Side-chain variants of an antibody Fv against a bulb-type lectin

The antibody covers a surface of the target, a bulb-type lectin domain-containing protein, that is built mostly of loops around a few strand residues. It presents exposed aromatic rings, small glycine, serine and proline residues, and scattered amides and charges. All structures and binding outcomes described here come from computation, and none from measurement.

Target sequence: MFSKLILLLTCVNFIWTFSNKLEPDSCLNRGQSIQSFNGCFQLIMQDDGNLVIYRLSKKEAIWASATDRTCSNRACMQGDGNFVVYDCQNKATWASGTNDHEGSSIYMQNDGNLVIYAWPSGRAIWASNTQTWC

Starting Fv sequence: VH: EVQLVQSGAEVKKPGSSVKVSCKASGGSFDDSSFSWVRQAPGQGLEWMGVIIAYYGETNYAQKFQGRVTITADESTSTAYMELSSLRSEDTAVYYCARSEGITFVFDSWGQGTLVTVSS VL: NFMLTQPHSVSESPGKTVTISCTRSSGSIRRGFVQWYQQRPGSAPTTVIYENDKRPSGVPDRFSGSIDSSSNSASLTISGLKTEDEADYYCQSYELYEKLAVFGGGTKLTVL

In silico complex, binder last:
Amino acid sequence: MFSKLILLLTCVNFIWTFSNKLEPDSCLNRGQSIQSFNGCFQLIMQDDGNLVIYRLSKKEAIWASATDRTCSNRACMQGDGNFVVYDCQNKATWASGTNDHEGSSIYMQNDGNLVIYAWPSGRAIWASNTQTWC
Amino acid sequence: EVQLVQSGAEVKKPGSSVKVSCKASGGSFDDSSFSWVRQAPGQGLEWMGVIIAYYGETNYAQKFQGRVTITADESTSTAYMELSSLRSEDTAVYYCARSEGITFVFDSWGQGTLVTVSS
Amino acid sequence: NFMLTQPHSVSESPGKTVTISCTRSSGSIRRGFVQWYQQRPGSAPTTVIYENDKRPSGVPDRFSGSIDSSSNSASLTISGLKTEDEADYYCQSYELYEKLAVFGGGTKLTVL
């Protein structure tokens, strides 16, 4: 009983730990991540302000926002369809540039690609283009 | 242009299972999602579920939850649908249908597989 | 989760125009794009309209699709009816993030 409550609290507080996506108006705060369902690829908002895709099997960075020299502290899948890294002054330090796509979500895929899909079409509107082996 | 070829007709007894295959050619299997759609004699099309080949995520229509399993084998470019605990009302033509990425625009259809469930 | 309701049958003469309706029971018709499929007896369905109003390559321009938010419905319109248009027609829509697709009940088109 208590182990299920601990898991439930973990899921409520950090449900993105087992999620492969960010839905509209969801953010990764520092230390938070989403992970591909095959367990191979992780998108993490690091404490150093960098947003990074890792291939976990090799502990290898395969993509980064290059925001590590800023006070960047969150990556947000905005309701307008833009995926944006913000700093401690709420200034954008990186963006996908996909505004005007209301309702979009971003996926950390099993192929190592990070992709924003438009709603309601499901069309890919941005990708990291980091397809690789697990 | 993706082409879908399904396995042949099957006759099954009530209580058994059936597994229908759907081999894709002429496109990237990784960028496709596969839905299974059935049609009982004289009836309409009924969506059963989907597998998204990018990341293997599945979802099933509530009616089939617990009885249907949809899988994919990237090495053979083949999607599968397994339906268990068969009943006479499961007699139908079973279609696979392909959509690009995570869309639900079915742009290619298999030829259909007749599954007959009789005692 | 939602249903799509179509008339059971429609009929019209060659050369005329027919419209087949598709009404969504809950949630806006705009929450998922509407597709239309043609199915001739003994054959798999084929796409005649996708994403509300787009035609695949090879589908004649006498096939058209539309959406009406006020009636929460989609329509397939076939002008200049030909005898080869006699078939069953299905509308289909979806909920993208719930990964759910729904077909309408189908409409038998008879060309008299």
């Amino acid at each position: 009983m208590f182990s299920k409550l601990i898991l439930l609290l973990t899921c409520v507080n950090f449900i993105w730990t087992f999620s492969n996506k960010l839905e509209p108006d969801s953010c990764l705060n520092r230390g938070q991540s989403i992970q591909s369902f095959n367990g191979c690829f992780q998108l993490i908002m690091q404490d150093d302000g960098n947003l990074v895709i890792y291939r976990l099997s090799k502990k290898e960075a395969i993509w980064a926002s290059a925001t590590d020299r800023t006070c960047s502290n969150r990556a947000c899948m905005q309701g307008d369809g833009n995926f944006v890294v913000y700093d401690c002054q709420n200034k954008a330090t990186w963006a996908s540039g996909t505004n005007d796509h209301e309702g979009s979500s971003i996926y950390m895929q099993n192929d190592g690609n990070l992709v924003i899909y438009a709603w309601p079409s499901g069309r890919a509107i941005w990708a990291s283009n980091t397809q690789t082996w697990c | 242009e993706v082409q879908l070829v399904q396995s042949g007709a099957e006759v099954k007894k009530p209580g058994s299972s059936v597994k229908v295959s759907c081999k894709a050619s002429g496109g990237s299997f990784d960028d496709s999602s596969f839905s299974w759609v059935r049609q009982a004699p004289g009836q309409g099309l009924e969506w059963m579920g989907v597998i998204i080949a990018y990341y293997g995520e599945t979802n099933y229509a509530q009616k089939f939850q617990g009885r249907v399993t949809i899988t994919a084998d990237e090495s053979t470019s083949t999607a599968y649908m397994e339906l268990s605990s068969l009943r006479s009302e499961d007699t139908a033509v079973y279609y696979c249908a392909r959509s690009e990425g995570i869309t639900f625009v079915f742009d290619s259809w298999g030829q259909g597989t007749l599954v007959t469930v009789s005692s | 989760n939602f249903m799509l309701t179509q008339p059971h049958s429609v009929s019209e003469s060659p050369g005329k125009t027919v419209t087949i309706s598709c009404t969504r029971s809950s949630g806006s018709i705009r929450r998922g794009f509407v597709q239309w499929y043609q199915q001739r007896p003994g054959s798999a369905p084929t796409t005649v309209i996708y994403e509300n109003d787009k035609r695949p390559s090879g589908v004649p321009d006498r096939f058209s699709g539309s959406i009406d938010s006020s009636s929460n419905s989609a329509s397939l319109t076939i002008s200049g009816l030909k005898t080869e248009d006699e078939a069953d027609y299905y509308c289909q829509s979806y909920e993208l993030y719930e990964k759910l697709a729904v077909f309408g009940g189908g409409t038998k088109l008879t060309v008299l």

Residues are numbered sequentially along each chain, not by an antibody scheme. In the starting model, CDR-H2 lies against target Phe37, Tyr107 and Gln109, and CDR-H3 against Tyr107, Tyr117 and Gly122. The light chain covers target Gly103, Ser105 and the loop from Trp119 to Arg123. Each variant is built on and compared with the current lead, initially this starting design.

Heavy-chain Asp30Arg + Tyr54Val is predicted to be helpful and becomes the current lead. Asp30 in CDR-H1 has no steady contact, whereas the longer arginine reaches target Asp111 and Trp133, an acid and an aromatic ring that both suit a cation. In CDR-H2, Val54 keeps the packing against target Gln109 and adds a backbone-to-backbone hydrogen bond with Asn110. Heavy-chain Asp31 also ends up near the like charge of target Asp111. Either edit, or both, could account for the gain.

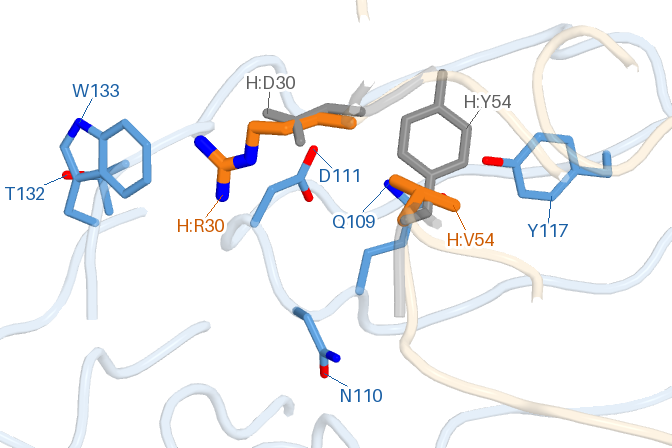
Heavy-chain Asp30Arg + Tyr54Val near target Gln109, Asn110, Asp111 and Trp133, with old side chains gray, new ones orange and target residues blue. Dashes in these pictures mark polar contacts in a single prediction; only those that persist from model to model count as bonds in the text.

Heavy-chain Val54Ile is predicted to be harmless, with no real gain, so valine stays. Isoleucine preserves the contacts with target Gln109 and Asn110 and also reaches Asp111. The site appears to have room for one more carbon without rewarding it.

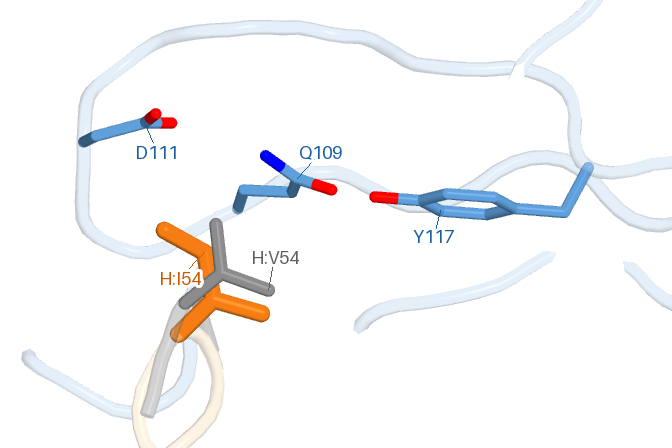
Heavy-chain Val54Ile with target Gln109, Asp111 and Tyr117.

Light-chain Tyr97Pro is predicted to be very harmful and is dropped. This CDR-L3 tyrosine hydrogen-bonds to the backbone of target Gly103 and Ser105 and to the Ser105 side chain, while resting against Ser105 and Trp119. Proline loses all of this and only grazes target Lys21, and neighbouring light-chain Leu96 loses contact with target Gly122. The missing aromatic ring and hydroxyl probably explain the cost, though proline may also distort the loop.

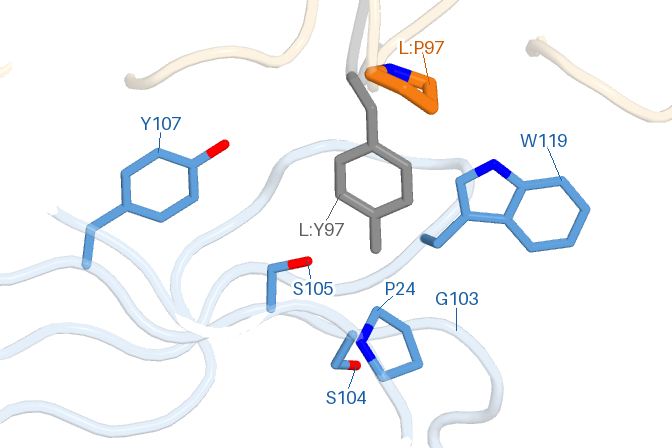
Light-chain Tyr97Pro with target Gly103, Ser105 and Trp119.

For heavy-chain Val54Phe the predicted effect is harmful, and valine is retained. Phenylalanine makes the same contacts with target Gln109 and Asn110, so local contacts do not explain the loss. Elsewhere, light-chain Tyr97 loses its bond to the target Ser105 backbone, which may mean that the bulkier ring shifts how the Fv sits.

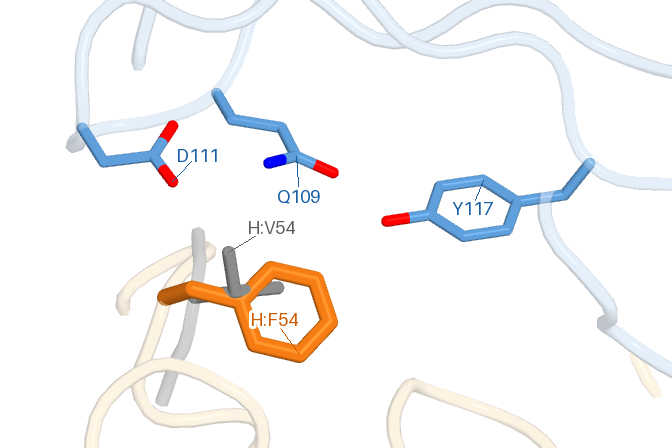
Heavy-chain Val54Phe with target Gln109, Asp111 and Tyr117.

The pair heavy-chain Ala53Leu + light-chain Phe33His is predicted to be helpful, and both edits are carried forward. Ala53 in CDR-H2 has no steady contact, and leucine only brushes target Asn110. In CDR-L1, His33 keeps the phenylalanine's contact with target Ser121 but gives up Pro120. These small changes do not account for the improvement, and neither edit can be credited alone.

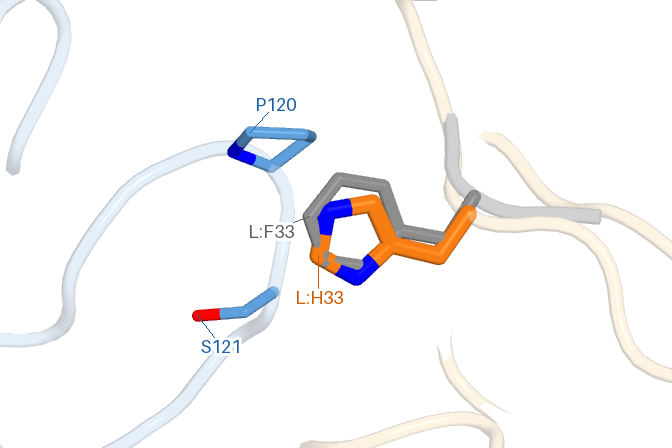
Light-chain Phe33His with target Pro120 and Ser121.

Light-chain Arg31Glu + His33Phe is predicted to be harmless, leaving the current lead in place. Position 31 lies against target Trp119 with either charge. Phe33 regains target Pro120, while light-chain Tyr94 stops packing against that proline. The result hints that histidine is not essential at position 33, although the accompanying edit clouds the comparison.

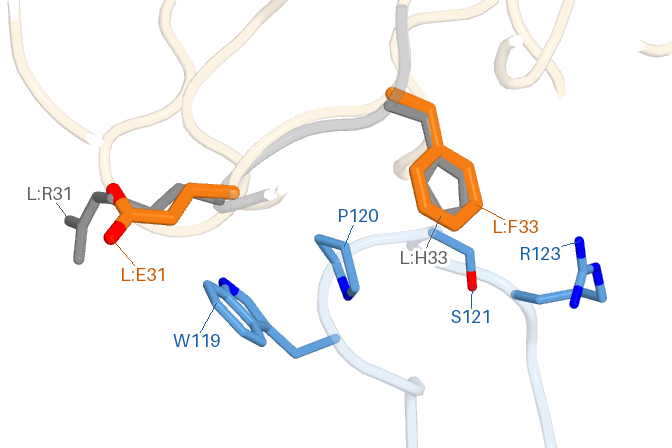
Light-chain Arg31Glu + His33Phe with target Trp119, Pro120, Ser121 and Arg123.

A strongly harmful effect is predicted for light-chain Leu96Lys, which is not kept. Leucine in CDR-L3 sits against target Trp119 and Gly122. With lysine, the complex has no reliably modelled arrangement, so no new contacts can be described. A plausible cause is the cost of burying a charge against this largely nonpolar patch.

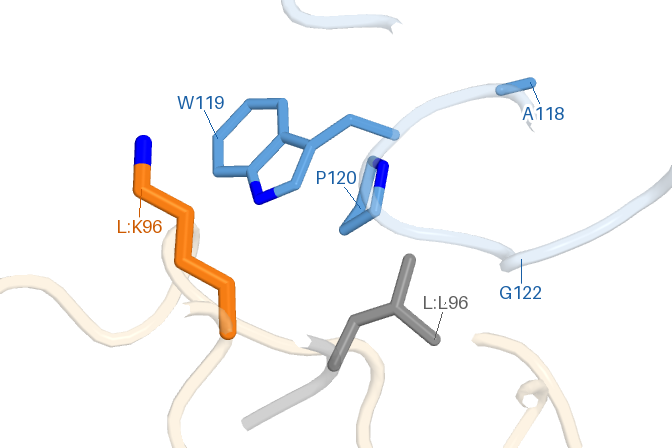
Light-chain Leu96Lys with target Ala118, Trp119, Pro120 and Gly122.

Heavy-chain Tyr55Arg + light-chain Arg31Lys is predicted to be harmless but no better, and is set aside. Tyr55 in CDR-H2 leans on target Tyr107 and hydrogen-bonds through its backbone to Asn110. Arginine keeps the packing and trades that bond for one to Tyr107, while Lys31 stays against target Trp119. Heavy-chain Glu57 gains a hydrogen bond to target Asn20, and light-chain Lys99 is no longer close to target Lys21. These seemingly favorable changes bring no net benefit.

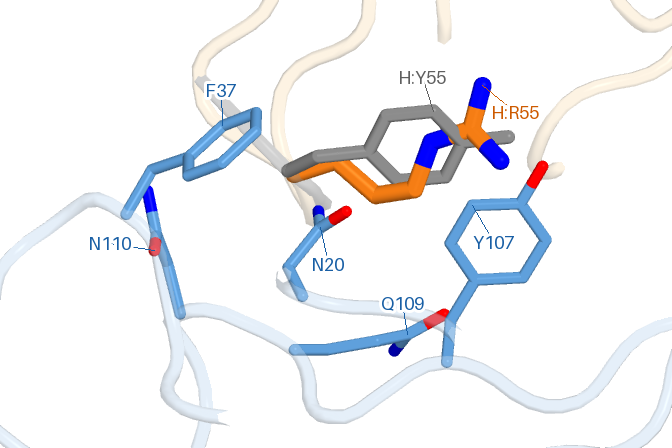
Heavy-chain Tyr55Arg with target Asn20, Phe37, Tyr107 and Asn110.

With heavy-chain Thr103Ser + light-chain Arg30Val, the change is predicted to be harmless, and the current lead stands. Thr103 in CDR-H3 rests on target Gly122, whereas the smaller serine only skims Ser121 and Gly122. Light-chain Arg30 makes glancing contact with target Trp119 and Pro120, and valine with Pro120 alone. Heavy-chain Tyr55 picks up packing against target Phe37, which may offset these small losses.

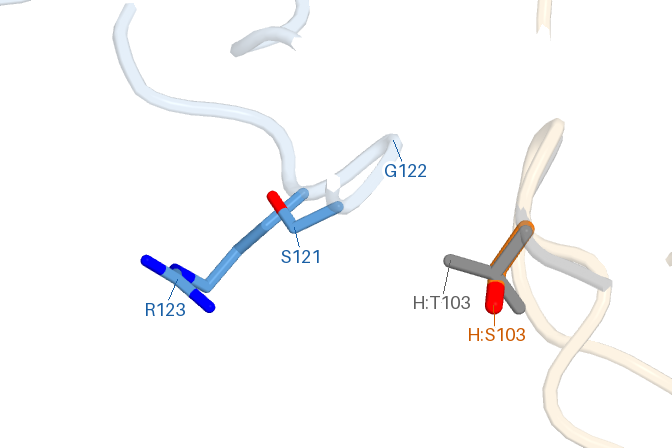
Heavy-chain Thr103Ser with target Ser121, Gly122 and Arg123.

Light-chain His33Tyr is predicted to be harmless, and histidine remains. Tyrosine covers both target Pro120 and Ser121, where histidine meets only Ser121. The extra contact earns nothing evident, suggesting that several aromatic rings serve about equally here.

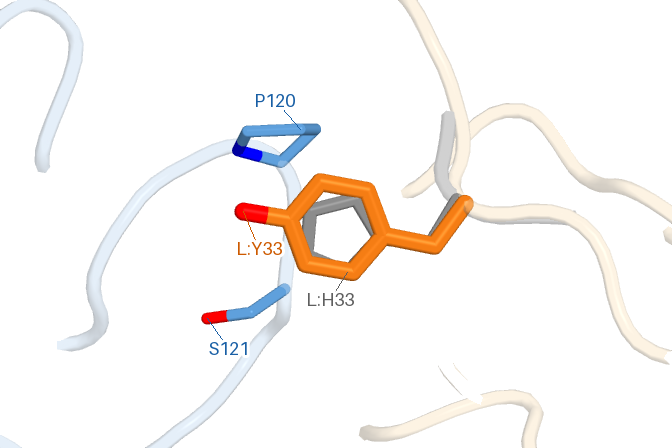
Light-chain His33Tyr with target Pro120 and Ser121.

Heavy-chain Asp31Ala is likewise predicted to be harmless and is not adopted. Alanine removes the negative charge near target Asp111 and makes no steady contact of its own. The repulsion is perhaps weak, as is common between charges exposed to water.

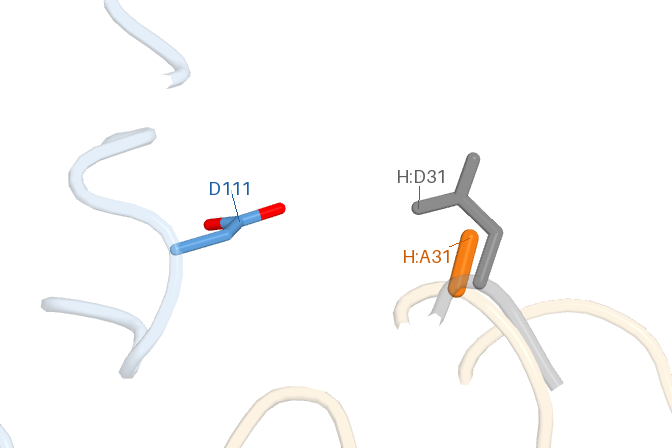
Heavy-chain Asp31Ala with target Asp111.

Heavy-chain Tyr55His is predicted to be helpful, and this variant takes over as the current lead. Histidine remains against target Tyr107 and, in place of the backbone hydrogen bond to Asn110, both packs against and hydrogen-bonds to Gln109. Its compact ring, with nitrogens able to donate or accept a hydrogen bond, seems well matched to a site between an aromatic ring and an amide.

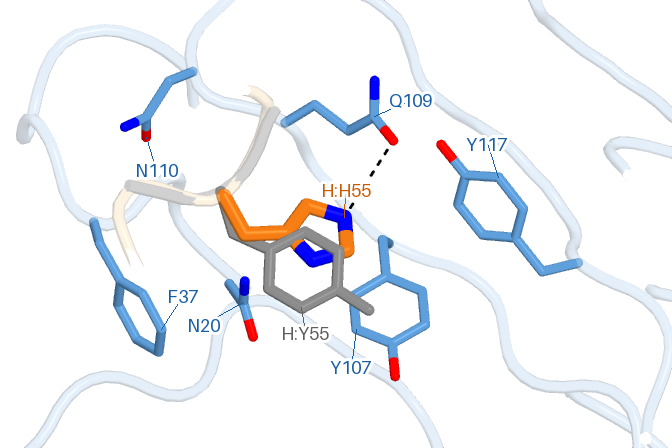
Heavy-chain Tyr55His with target Phe37, Tyr107, Gln109 and Asn110.

Together, light-chain Arg31Trp + Tyr97Ile are predicted to be very harmful, and neither is kept. The Fv settles into a different pose. Trp31 spreads over target Pro24, Glu102 and Gly103 as well as Trp119, while Ile97 lies against Tyr107, Tyr117 and Gly122, without the tyrosine's hydrogen bonds to Gly103 and Ser105. Losing those bonds would fit the result with proline, but the bulky tryptophan may share the blame.

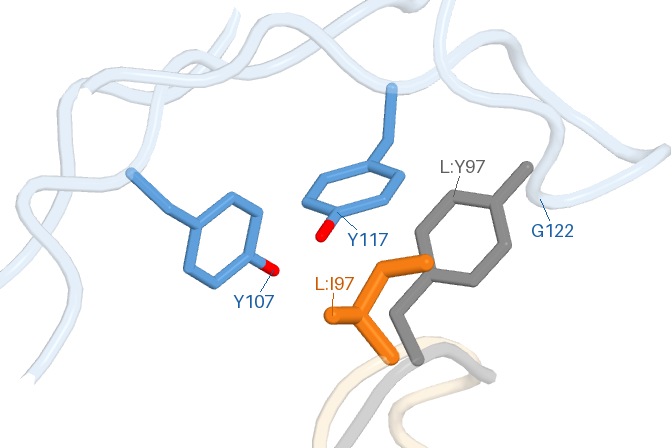
Light-chain Tyr97Ile, with the old binder laid onto the new pose, beside target Tyr107, Tyr117 and Gly122.

On its own, light-chain Arg30Val is predicted to be harmless, and arginine stays. Both side chains merely graze target Pro120, so this CDR-L1 position appears to be peripheral.

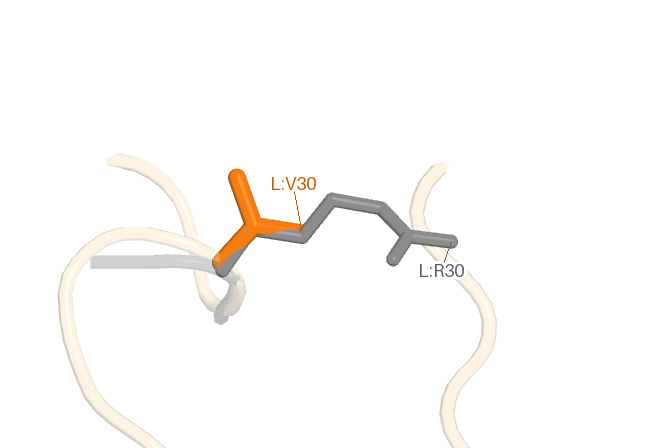
Light-chain Arg30Val, with no target residue close enough to be drawn.

The best design of the series carries heavy-chain Asp30Arg + Ala53Leu + Tyr54Val + Tyr55His and light-chain Phe33His. It is predicted to be far better than the starting design, and its interface is modelled with confidence.

Best Fv sequence: VH: EVQLVQSGAEVKKPGSSVKVSCKASGGSFRDSSFSWVRQAPGQGLEWMGVIILVHGETNYAQKFQGRVTITADESTSTAYMELSSLRSEDTAVYYCARSEGITFVFDSWGQGTLVTVSS VL: NFMLTQPHSVSESPGKTVTISCTRSSGSIRRGHVQWYQQRPGSAPTTVIYENDKRPSGVPDRFSGSIDSSSNSASLTISGLKTEDEADYYCQSYELYEKLAVFGGGTKLTVL

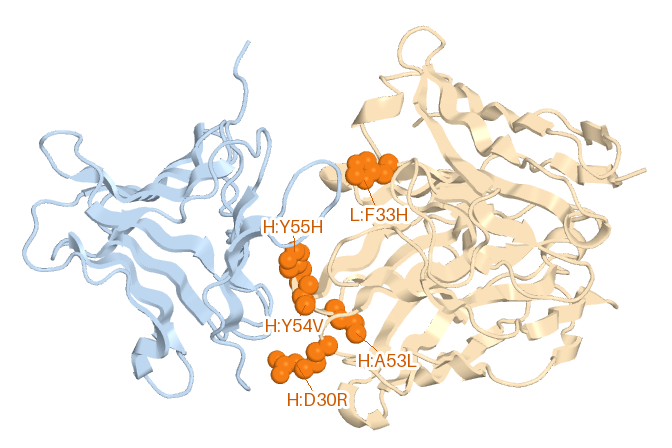
The whole complex, with the target pale blue, the binder pale orange and side chains that differ from the start as orange spheres.

Against this target, the predictions favor a CDR-L3 that holds the region around target Trp119. That means a nonpolar leucine at light-chain position 96 and a tyrosine at 97, which combines ring packing with hydrogen bonds to target Gly103 and Ser105. In the heavy chain they favor histidine at 55, between target Tyr107 and Gln109, and a branched aliphatic residue, valine or isoleucine, at 54. Heavy-chain Arg30, reaching target Asp111 and Trp133, and heavy-chain Leu53 belong to favored pairs of edits, although their separate contributions are unknown.

Light-chain positions 30 and 33 and heavy-chain positions 31 and 103 tolerate the replacements tried, and light-chain 31 accepts either charge. The predictions argue against lysine at light-chain 96, replacing light-chain Tyr97, and a bulky phenylalanine at heavy-chain 54. Simply adding a contact or removing a nearby like charge is not enough to improve predicted binding.